# Swap by Swap: Reading a Minibinder's Interface With a HAD-Superfamily Hydrolase

The target is a HAD-superfamily hydrolase, subfamily IA, variant 3, from Actinomycetes.

Target sequence: MCLVRGLVLDFGGVLTDSGSEELLIAVERARREDIRTAILSNADGRWAPPREWGHLFDAVVTSGASGVAKPDAEIYLLTASELGLEPGDCVFVDDLPVNVRGAAAAGMVGVHHTSVETTLQELEILLAIPLRG

Starting binder sequence: MKKFKKVSKKEIEELLEELKKSQEELLEIIEKGSDVSEEEIEARYRAILESFSEIKKILKENGYEEKLRDARRRVINFARKYYILLDELN

In silico complex, binder last:
């Protein structure tokens, strides 16, 4: 009903942060609860995450491939569409406040990433599932 | 650390009202463009989310499922408004 069903993560500064293995475990746990997952990155259109992450994300959206970039609303709308969701059903995590605000302006729920621990605490609240144990 | 003990319905309702009020007060501070720093605003935002997390544990342990659903909806709406208001100011 008002549940968040999409989890969209920045790559640089979030999935590359120290302790990010706990985020990947949390992504796996979220997927077991039918949360759809995506990476959204301002990156070259040929960029792809490590191959071993191939089972963790339903979509990878880059600015290079889409022709638009964060914080432009269009890239958030595109990302939600790739997950088959409305923006209001998605939470977006980014270490850059301007990108988080852009996601909120597009209708997503924002999370400003400053550490893996605080991000996981916020995601447990917003996704309503246990992510840390 | 606090031990989770049995919490009365009245105590639960007071905690939820305090949480609601803290959410409303922060959004008002942002809307008015107060001279509070962005760092302090973000710290208050995170404290509110942490308070919800603690209240969530209490609600689950005491079987207040409907109150938990209502409080969660409120905090999600608060999170949405928070970043929308920050964007409108910047």
């Amino acid at each position: 009903m008002c549940l968040v069903r999409g989890l969209v993560l920045d790559f640089g500064g979030v999935l590359t942060d120290s302790g990010s293995e706990e985020l990947l475990i949390a992504v796996e746990r979220a997927r077991r609860e039918d949360i759809r997952t995506a990476i959204l990155s301002n990156a070259d259109g040929r960029w792809a995450p490590p191959r071993e992450w191939g089972h963790l994300f339903d979509a990878v959206v880059t600015s290079g491939a889409s022709g638009v970039a964060k914080p432009d609303a269009e890239i958030y709308l595109l990302t939600a569409s790739e997950l088959g969701l409305e923006p209001g059903d998605c939470v977006f995590v980014d270490d850059l406040p301007v990108n988080v605000r852009g996601a909120a302006a597009a209708g997503m729920v924002g999370v400003h990433h400053t550490s893996v621990e605080t991000t996981l605490q916020e995601l447990e609240i917003l996704l309503a599932i246990p992510l840390r144990g | 650390m606090k031990k989770f003990k049995k919490v009365s319905k009245k105590e639960i309702e007071e905690l939820l009202e305090e949480l609601k009020k803290s959410q409303e007060e922060l959004l008002e501070i942002i809307e008015k463009g107060s001279d509070v720093s962005e760092e302090e605003i973000e710290a208050r935002y995170r404290a509110i989310l942490e308070s919800f997390s603690e209240i969530k544990k209490i609600l689950k342990e005491n079987g207040y499922e409907e109150k938990l659903r209502d409080a969660r909806r409120r905090v999600i709406n608060f999170a949405r408004k928070y970043y929308i208001l920050l964007d409108e100011l910047n």

Every structure and every verdict on binding below is computed, the verdicts resting on how a model judges the interface; nothing here was measured.

## Step 1: R80M

Given R80M, a swap in the binder's third helix, the model expected binding that was diminished relative to the starting design. R80 had made an H-bond to the backbone of the target's G88 while its side chain lay against the target's V109. M80 kept the V109 contact and lost the H-bond. Methionine is uncharged and greasy, so a likely reason is that it had nothing polar to offer in place of what arginine gave up. The starting design remained the best design so far, and R80 stayed.

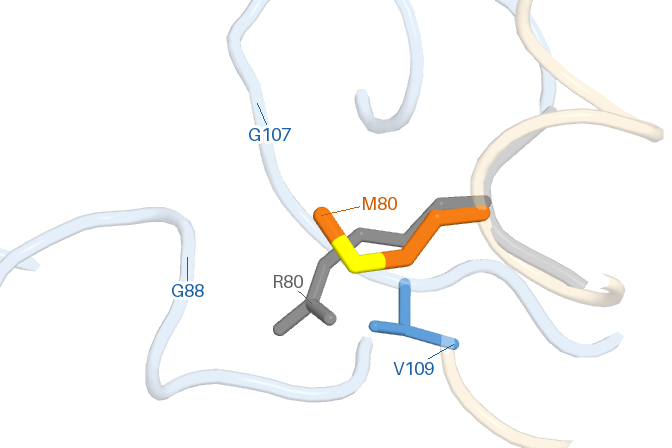
R80M in close-up, with the old side chain in gray, the new one in orange and the target's G88, G107 and V109 in blue. Throughout, dashed lines are the polar contacts of just the one model drawn; the text follows the consensus of the predictions, so the two can differ.

## Step 2: R80H

Variant R80H, scored against the target, showed essentially no change in predicted affinity. H80 also lost the H-bond to the target's G88, and it settled only loosely near the target's A104, G107, M108 and V109. That makes the H-bond alone a poor guide to this position: methionine lost it too, yet was predicted to do worse. One inference is that histidine's polar ring partly makes up for the missing arginine. A tie was not enough to replace the best design so far, so R80 stayed again.

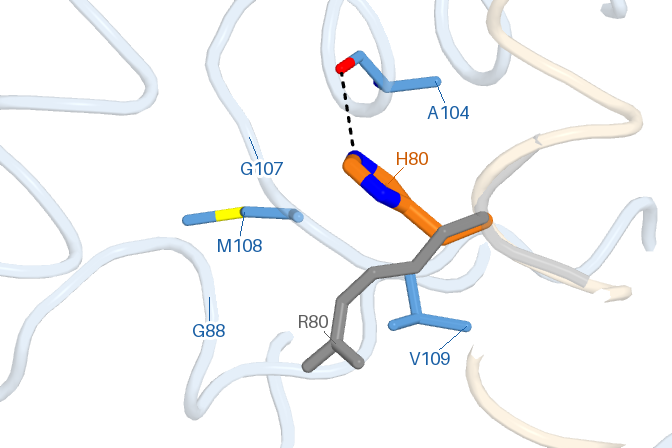
R80H in close-up, beside the target's G88, A104, G107, M108 and V109.

## Step 3: L49M and N90Q

With the best design so far as the baseline, L49M and N90Q together raised predicted affinity for the target. Position 49 is in the binder's second helix, where L49 had rested against the target's E122. M49 lay against the target's I125 instead, a greasy partner that probably suits a greasy side chain better than a charged glutamate does. At the binder's C-terminal end, Q90 kept the contact N90 had made with the target's R101. Elsewhere, the binder's R46 lost an H-bond to the target's T118. The two swaps were made together, so the gain cannot be divided between them. Both were carried forward.

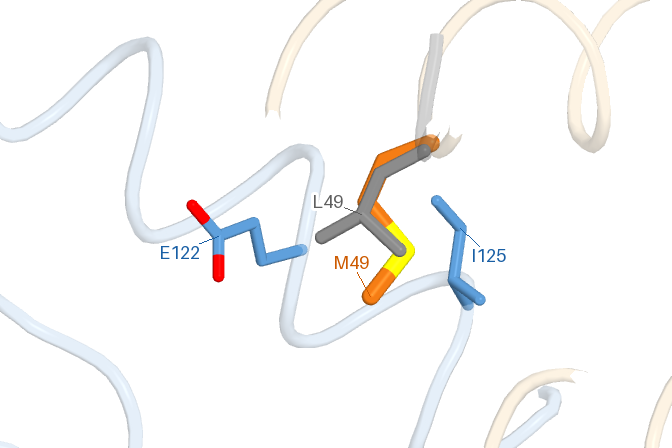
L49M in close-up, beside the target's E122 and I125.

## Step 4: E50K, R80L and Y83N

The predicted affinity conferred by E50K, R80L and Y83N trailed that of the best design so far by a wide margin. In the second helix, E50 had sat loosely near the target's Q121, and K50 held no steady contact. In the third, L80 kept the target's V109 but lost the H-bond to G88. Y83 had lain against the target's V100 and G110 and made an H-bond to the backbone of H112; N83 kept only G110, through an H-bond to its backbone. Asparagine is much smaller than tyrosine and has no aromatic ring, which may explain part of the drop, though three swaps at once leave the blame shared. None was kept.

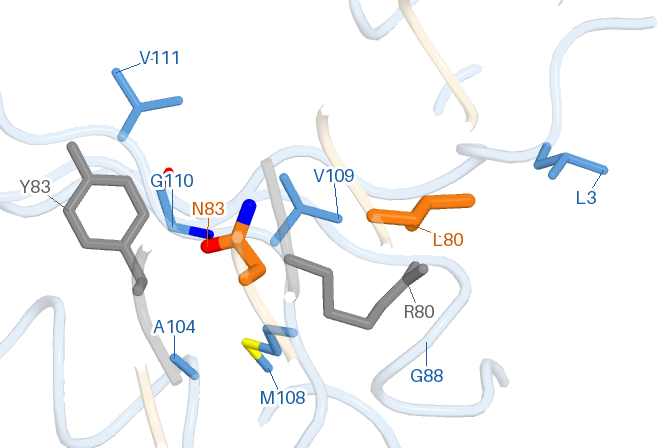
Y83N and R80L in close-up, beside the target's L3, G88, A104, M108, V109, G110 and V111.

## Step 5: E50K

Given E50K on its own, the model expected binding that was improved. K50 stayed where E50 had been, loosely near the target's Q121, while the binder's R80 gained a contact with the target's G88. The direct contacts hardly changed, so charge is the likelier explanation: the target carries an acidic residue, E122, right beside Q121, and a lysine should be more welcome there than a glutamate. The result also suggests that the previous step's large predicted loss came from R80L, Y83N or the pair, not from E50K. K50 joined the best design so far.

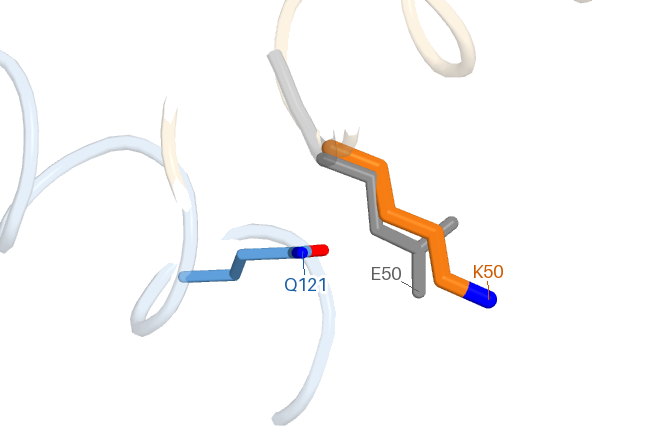
E50K in close-up, beside the target's Q121.

## Step 6: Y45L and R72I

Variant Y45L with R72I, scored against the target, showed a large loss in predicted affinity. Y45, in the second helix, had sat loosely near the target's G110 and E122. R72, in the third, had made an H-bond to the backbone of the target's I125 and lain against A128. The model could not place either replacement with confidence. Isoleucine cannot form the side-chain H-bond that arginine made, which is a plausible part of the loss, but the two swaps were not separated. Y45 and R72 both stayed.

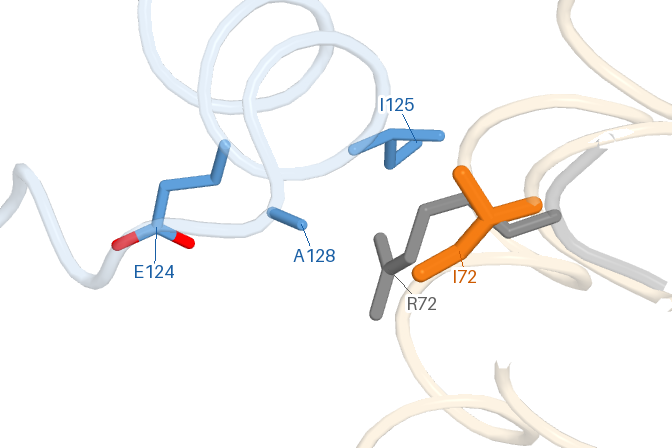
R72I in close-up, beside the target's E124, I125 and A128.

## Step 7: R46M and F52H

With the best design so far as the baseline, R46M and F52H lowered predicted affinity for the target. Both positions are in the second helix. R46 had been a polar hub, with H-bonds to the backbone of the target's H112 and to T114, and a salt bridge with E122. M46 merely rested against E122. F52 had lain against the target's I125, and H52 was only loosely near it. The simplest inference is that an uncharged methionine cannot pair with the acidic E122, though the weaker contact at position 52 may also have counted. Neither swap was kept.

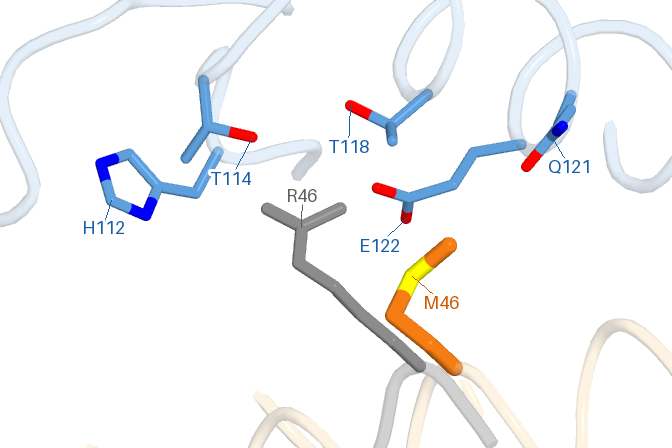
R46M in close-up, beside the target's H112, T114, T118, Q121 and E122.

## Step 8: I76L, Y83V and L86A

The predicted affinity conferred by I76L, Y83V and L86A, all in the third helix, trailed that of the best design so far by a wide margin. L76 made firmer contact with the target's V4 and L126 than I76 had. V83 kept the target's V100 and G110 but lost everything tyrosine had held at H112, both the packing and the H-bond to its backbone. A86 no longer reached the target's R101, which L86 had covered. The binder's E42 and R46 also lost their H-bonds to H112. Valine and alanine are smaller than the residues they replaced, so lost coverage probably outweighed the gain at position 76. All three swaps were dropped.

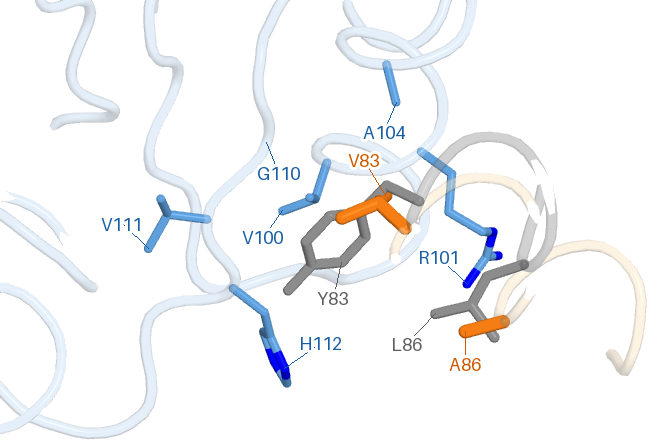
Y83V and L86A in close-up, beside the target's V100, R101, A104, G110, V111 and H112.

## Step 9: R46K and L86N

Given R46K and L86N, the model expected binding that was diminished. K46 kept its positive charge, and with it the salt bridge to the target's E122 and the H-bond to the backbone of H112, but it lost the H-bond to T114. N86 sat only loosely near the target's R101, where L86 had packed. New contacts from the binder's K50 and S53 to the target's Q121 did not rescue the prediction. Asparagine is smaller and more polar than leucine, so it may cover R101 less well, but either swap could be responsible. R46 and L86 stayed.

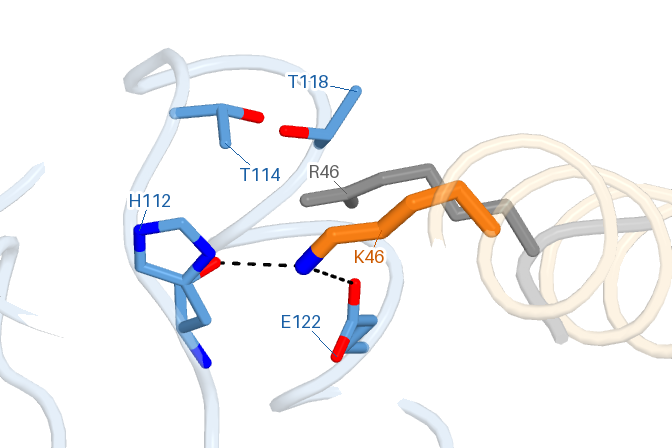
R46K in close-up, beside the target's H112, T114, T118 and E122.

## Step 10: S53V and V75I

Variant S53V with V75I, scored against the target, showed essentially no change in predicted affinity. V53, in the second helix, lay against the target's Q121 and I125, where S53 had only grazed them. I75, in the third, packed against I125, which V75 had only approached. The contacts do not explain why this extra greasy packing brought no predicted benefit. The best design so far kept S53 and V75.

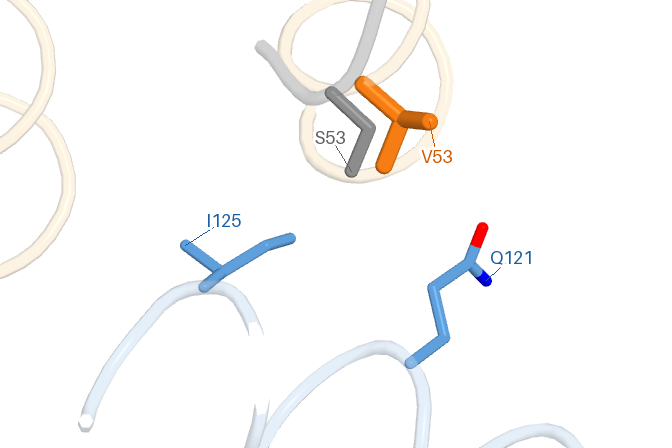
S53V in close-up, beside the target's Q121 and I125.

## Step 11: F52Y and L86M

With the best design so far as the baseline, F52Y and L86M lowered predicted affinity for the target by a large amount. Y52 still lay against the target's I125, as F52 had. M86 was only loosely near the target's R101, and the binder's R80 lost its packing on G88. Tyrosine adds a polar hydroxyl to phenylalanine's ring, which may be unwelcome beside a greasy isoleucine. Even so, the contacts shifted too little to account for so large a drop. F52 and L86 stayed.

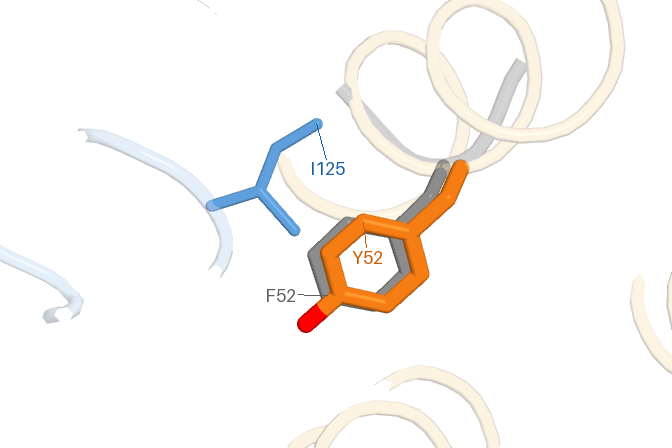
F52Y in close-up, beside the target's I125.

## Step 12: R46M, M49I and R73Q

The predicted affinity conferred by R46M, M49I and R73Q trailed that of the best design so far by a wide margin. M46 rested against the target's T118 and E122 but lost both H-bonds and the salt bridge that R46 had supplied. I49 was only loosely near the target's E122 and I125, where M49 had packed on I125. Q73, in the third helix, made firmer contact with the target's M1 than R73 had. A new salt bridge between the binder's K56 and the target's E124 did not offset the rest. Losing arginine's charge beside E122 is again a likely contributor, though not an isolated one. No swap was kept.

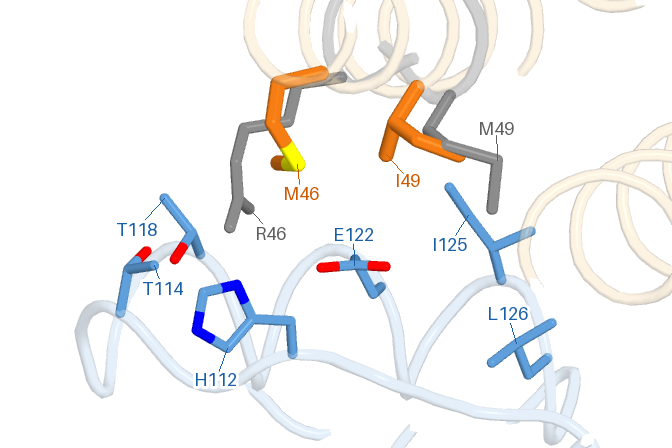
R46M and M49I in close-up, beside the target's H112, T114, T118, E122, I125 and L126.

## Step 13: Y83K and I84V

Given Y83K and I84V, neighbors in the third helix, the model expected binding that was severely diminished. Y83 had lain against the target's V100, G110 and H112 and made an H-bond to the backbone of H112, while I84 had packed on A104. Neither new side chain could be placed with confidence. Lysine brings a charge and no aromatic ring, a poor match for a pocket partly lined by V100. That makes Y83K a reasonable suspect, but this step alone could not settle it. Y83 and I84 stayed.

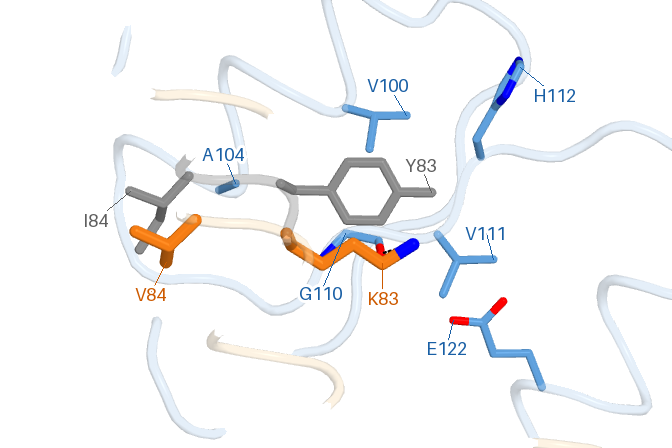
Y83K and I84V in close-up, beside the target's V100, A104, G110, V111, H112 and E122.

## Step 14: F52L and A79L

Variant F52L with A79L, scored against the target, showed a loss in predicted affinity. L52 still touched the target's I125, and L79, in the third helix, packed on V109 and L126, which A79 had only grazed. The cost appeared elsewhere: the binder's E42 lost its H-bond to the target's H112, M49 moved from I125 to E122, and R80 lost its packing on G88. Perhaps the bulkier leucine at position 79 disturbed its surroundings, but the loss of the ring at position 52 cannot be ruled out. Both swaps were dropped.

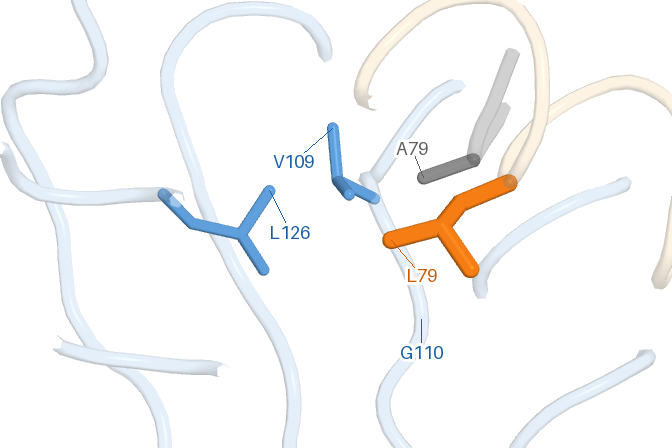
A79L in close-up, beside the target's V109, G110 and L126.

## Step 15: V75I and D87H

With the best design so far as the baseline, V75I and D87H raised predicted affinity for the target. I75 packed on the target's I125, which V75 had only approached. Near the end of the third helix, H87 kept D87's contact with the target's R101 and added A105, probably because its ring is larger. V75I had brought no predicted gain alongside S53V, which hints that D87H mattered here, but neither swap was tested alone. Both were carried forward.

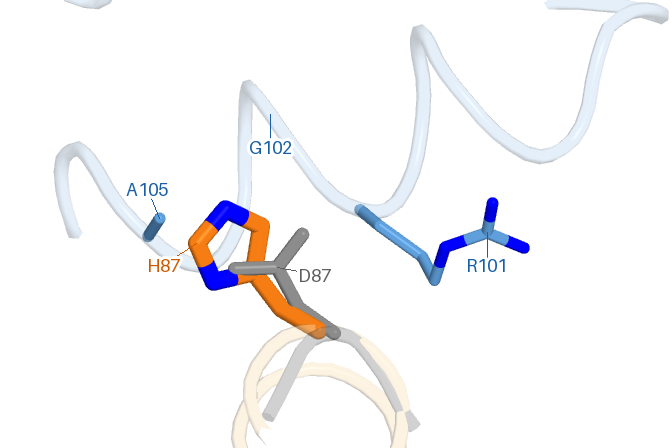
D87H in close-up, beside the target's R101, G102 and A105.

## Step 16: R72H, I76V and I84V

The predicted affinity conferred by R72H, I76V and I84V exceeded that of the best design so far. H72 kept both of R72's contacts, the H-bond to the backbone of the target's I125 and the packing on A128. V76 sat loosely near the target's V4, V109 and L126, and V84 still packed on A104. Histidine can keep a polar contact as arginine did, but the contacts changed too little to explain the gain. I84V was evidently tolerated here, which shifts suspicion for its earlier failure toward Y83K. All three swaps were carried forward.

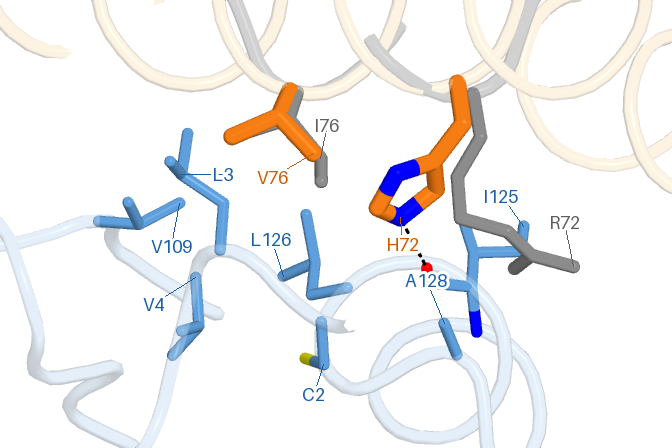
R72H and I76V in close-up, beside the target's C2, L3, V4, V109, I125, L126 and A128.

## Step 17: E31K and H72N

Given E31K and H72N, the model expected binding that was diminished. Position 31, in the first helix, touched nothing on the target before or after. N72 lost both of H72's contacts, the H-bond to the backbone of the target's I125 and the packing on A128. Asparagine is shorter than histidine, so it probably falls short of them, and H72N is the likelier cause. Neither swap was kept.

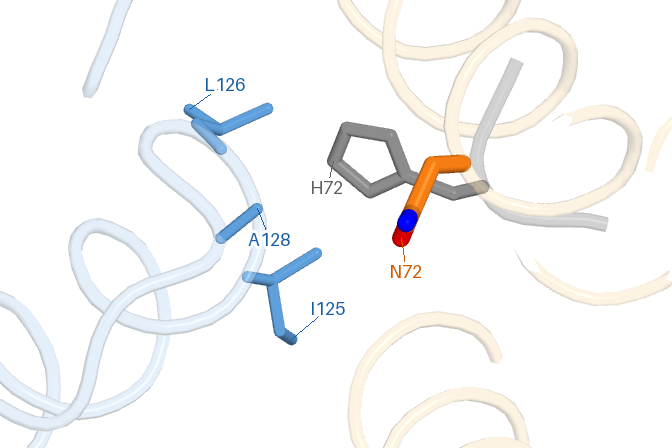
H72N in close-up, beside the target's I125, L126 and A128.

## Step 18: H72Q and Y83G

Variant H72Q with Y83G, scored against the target, showed essentially no change in predicted affinity. Q72 kept both of H72's contacts, with the target's I125 and A128. G83 has no side chain to speak of, and it gave up V100, G110 and H112 on the target; the binder's V84 also lost its packing on A104. The contacts do not explain how the prediction held level despite this. The best design so far kept H72 and Y83.

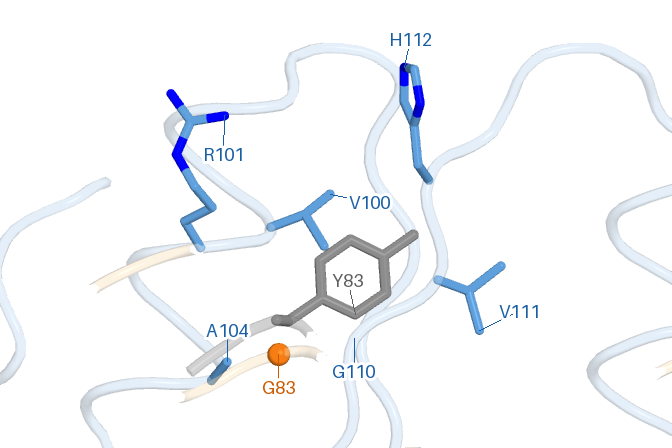
Y83G in close-up, beside the target's V100, R101, A104, G110, V111 and H112.

## The Final Design

The overall best was the design from step 16, predicted to bind far better than the starting one. It carries L49M, E50K, R72H, V75I, I76V, I84V, D87H and N90Q.

Final binder sequence: MKKFKKVSKKEIEELLEELKKSQEELLEIIEKGSDVSEEEIEARYRAIMKSFSEIKKILKENGYEEKLRDAHRRIVNFARKYYVLLHELQ

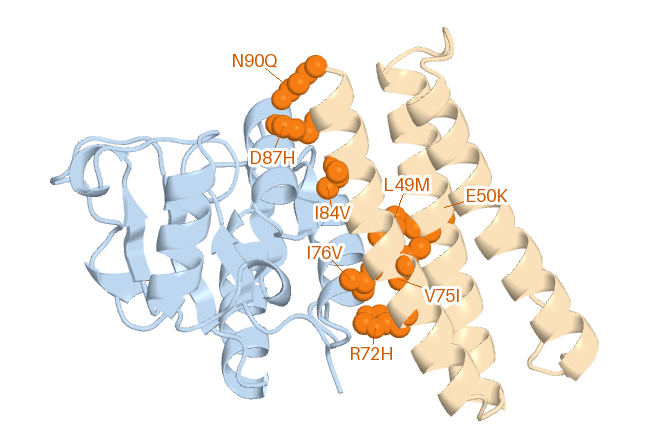
The whole final complex, with the target in pale blue, the binder in pale orange and the side chains that differ from the start as orange spheres.

## What This Target Wants From a Binder

The predictions favor a two-helix grip. On the binder's second helix, position 46 wants arginine, which serves the target's H112, T114, T118 and E122 together. Methionine and even lysine appeared only in losing combinations. Position 52 favors phenylalanine against the target's I125; histidine, tyrosine and leucine all came with predicted losses, though never alone. Methionine at 49 suits the same greasy patch, and lysine at 50 has the clearest support, having been predicted to help by itself.

On the third helix, position 72 wants a side chain long enough and polar enough to reach the backbone of I125: arginine, histidine and glutamine managed it, while isoleucine and asparagine did not. Position 80 favors arginine, with histidine a predicted equal and methionine worse. Leucine at 86 covers the target's R101 better than alanine, asparagine or methionine. Small greasy residues fit at 84, beside A104, and histidine at 87 came with a gain.

Tyrosine at 83 makes the richest contacts, and asparagine, valine and lysine there all came with large predicted losses, yet glycine came with none, so its importance remains open. Above all, the predictions advise against giving up charge beside E122, and against assuming that more greasy contact means tighter binding.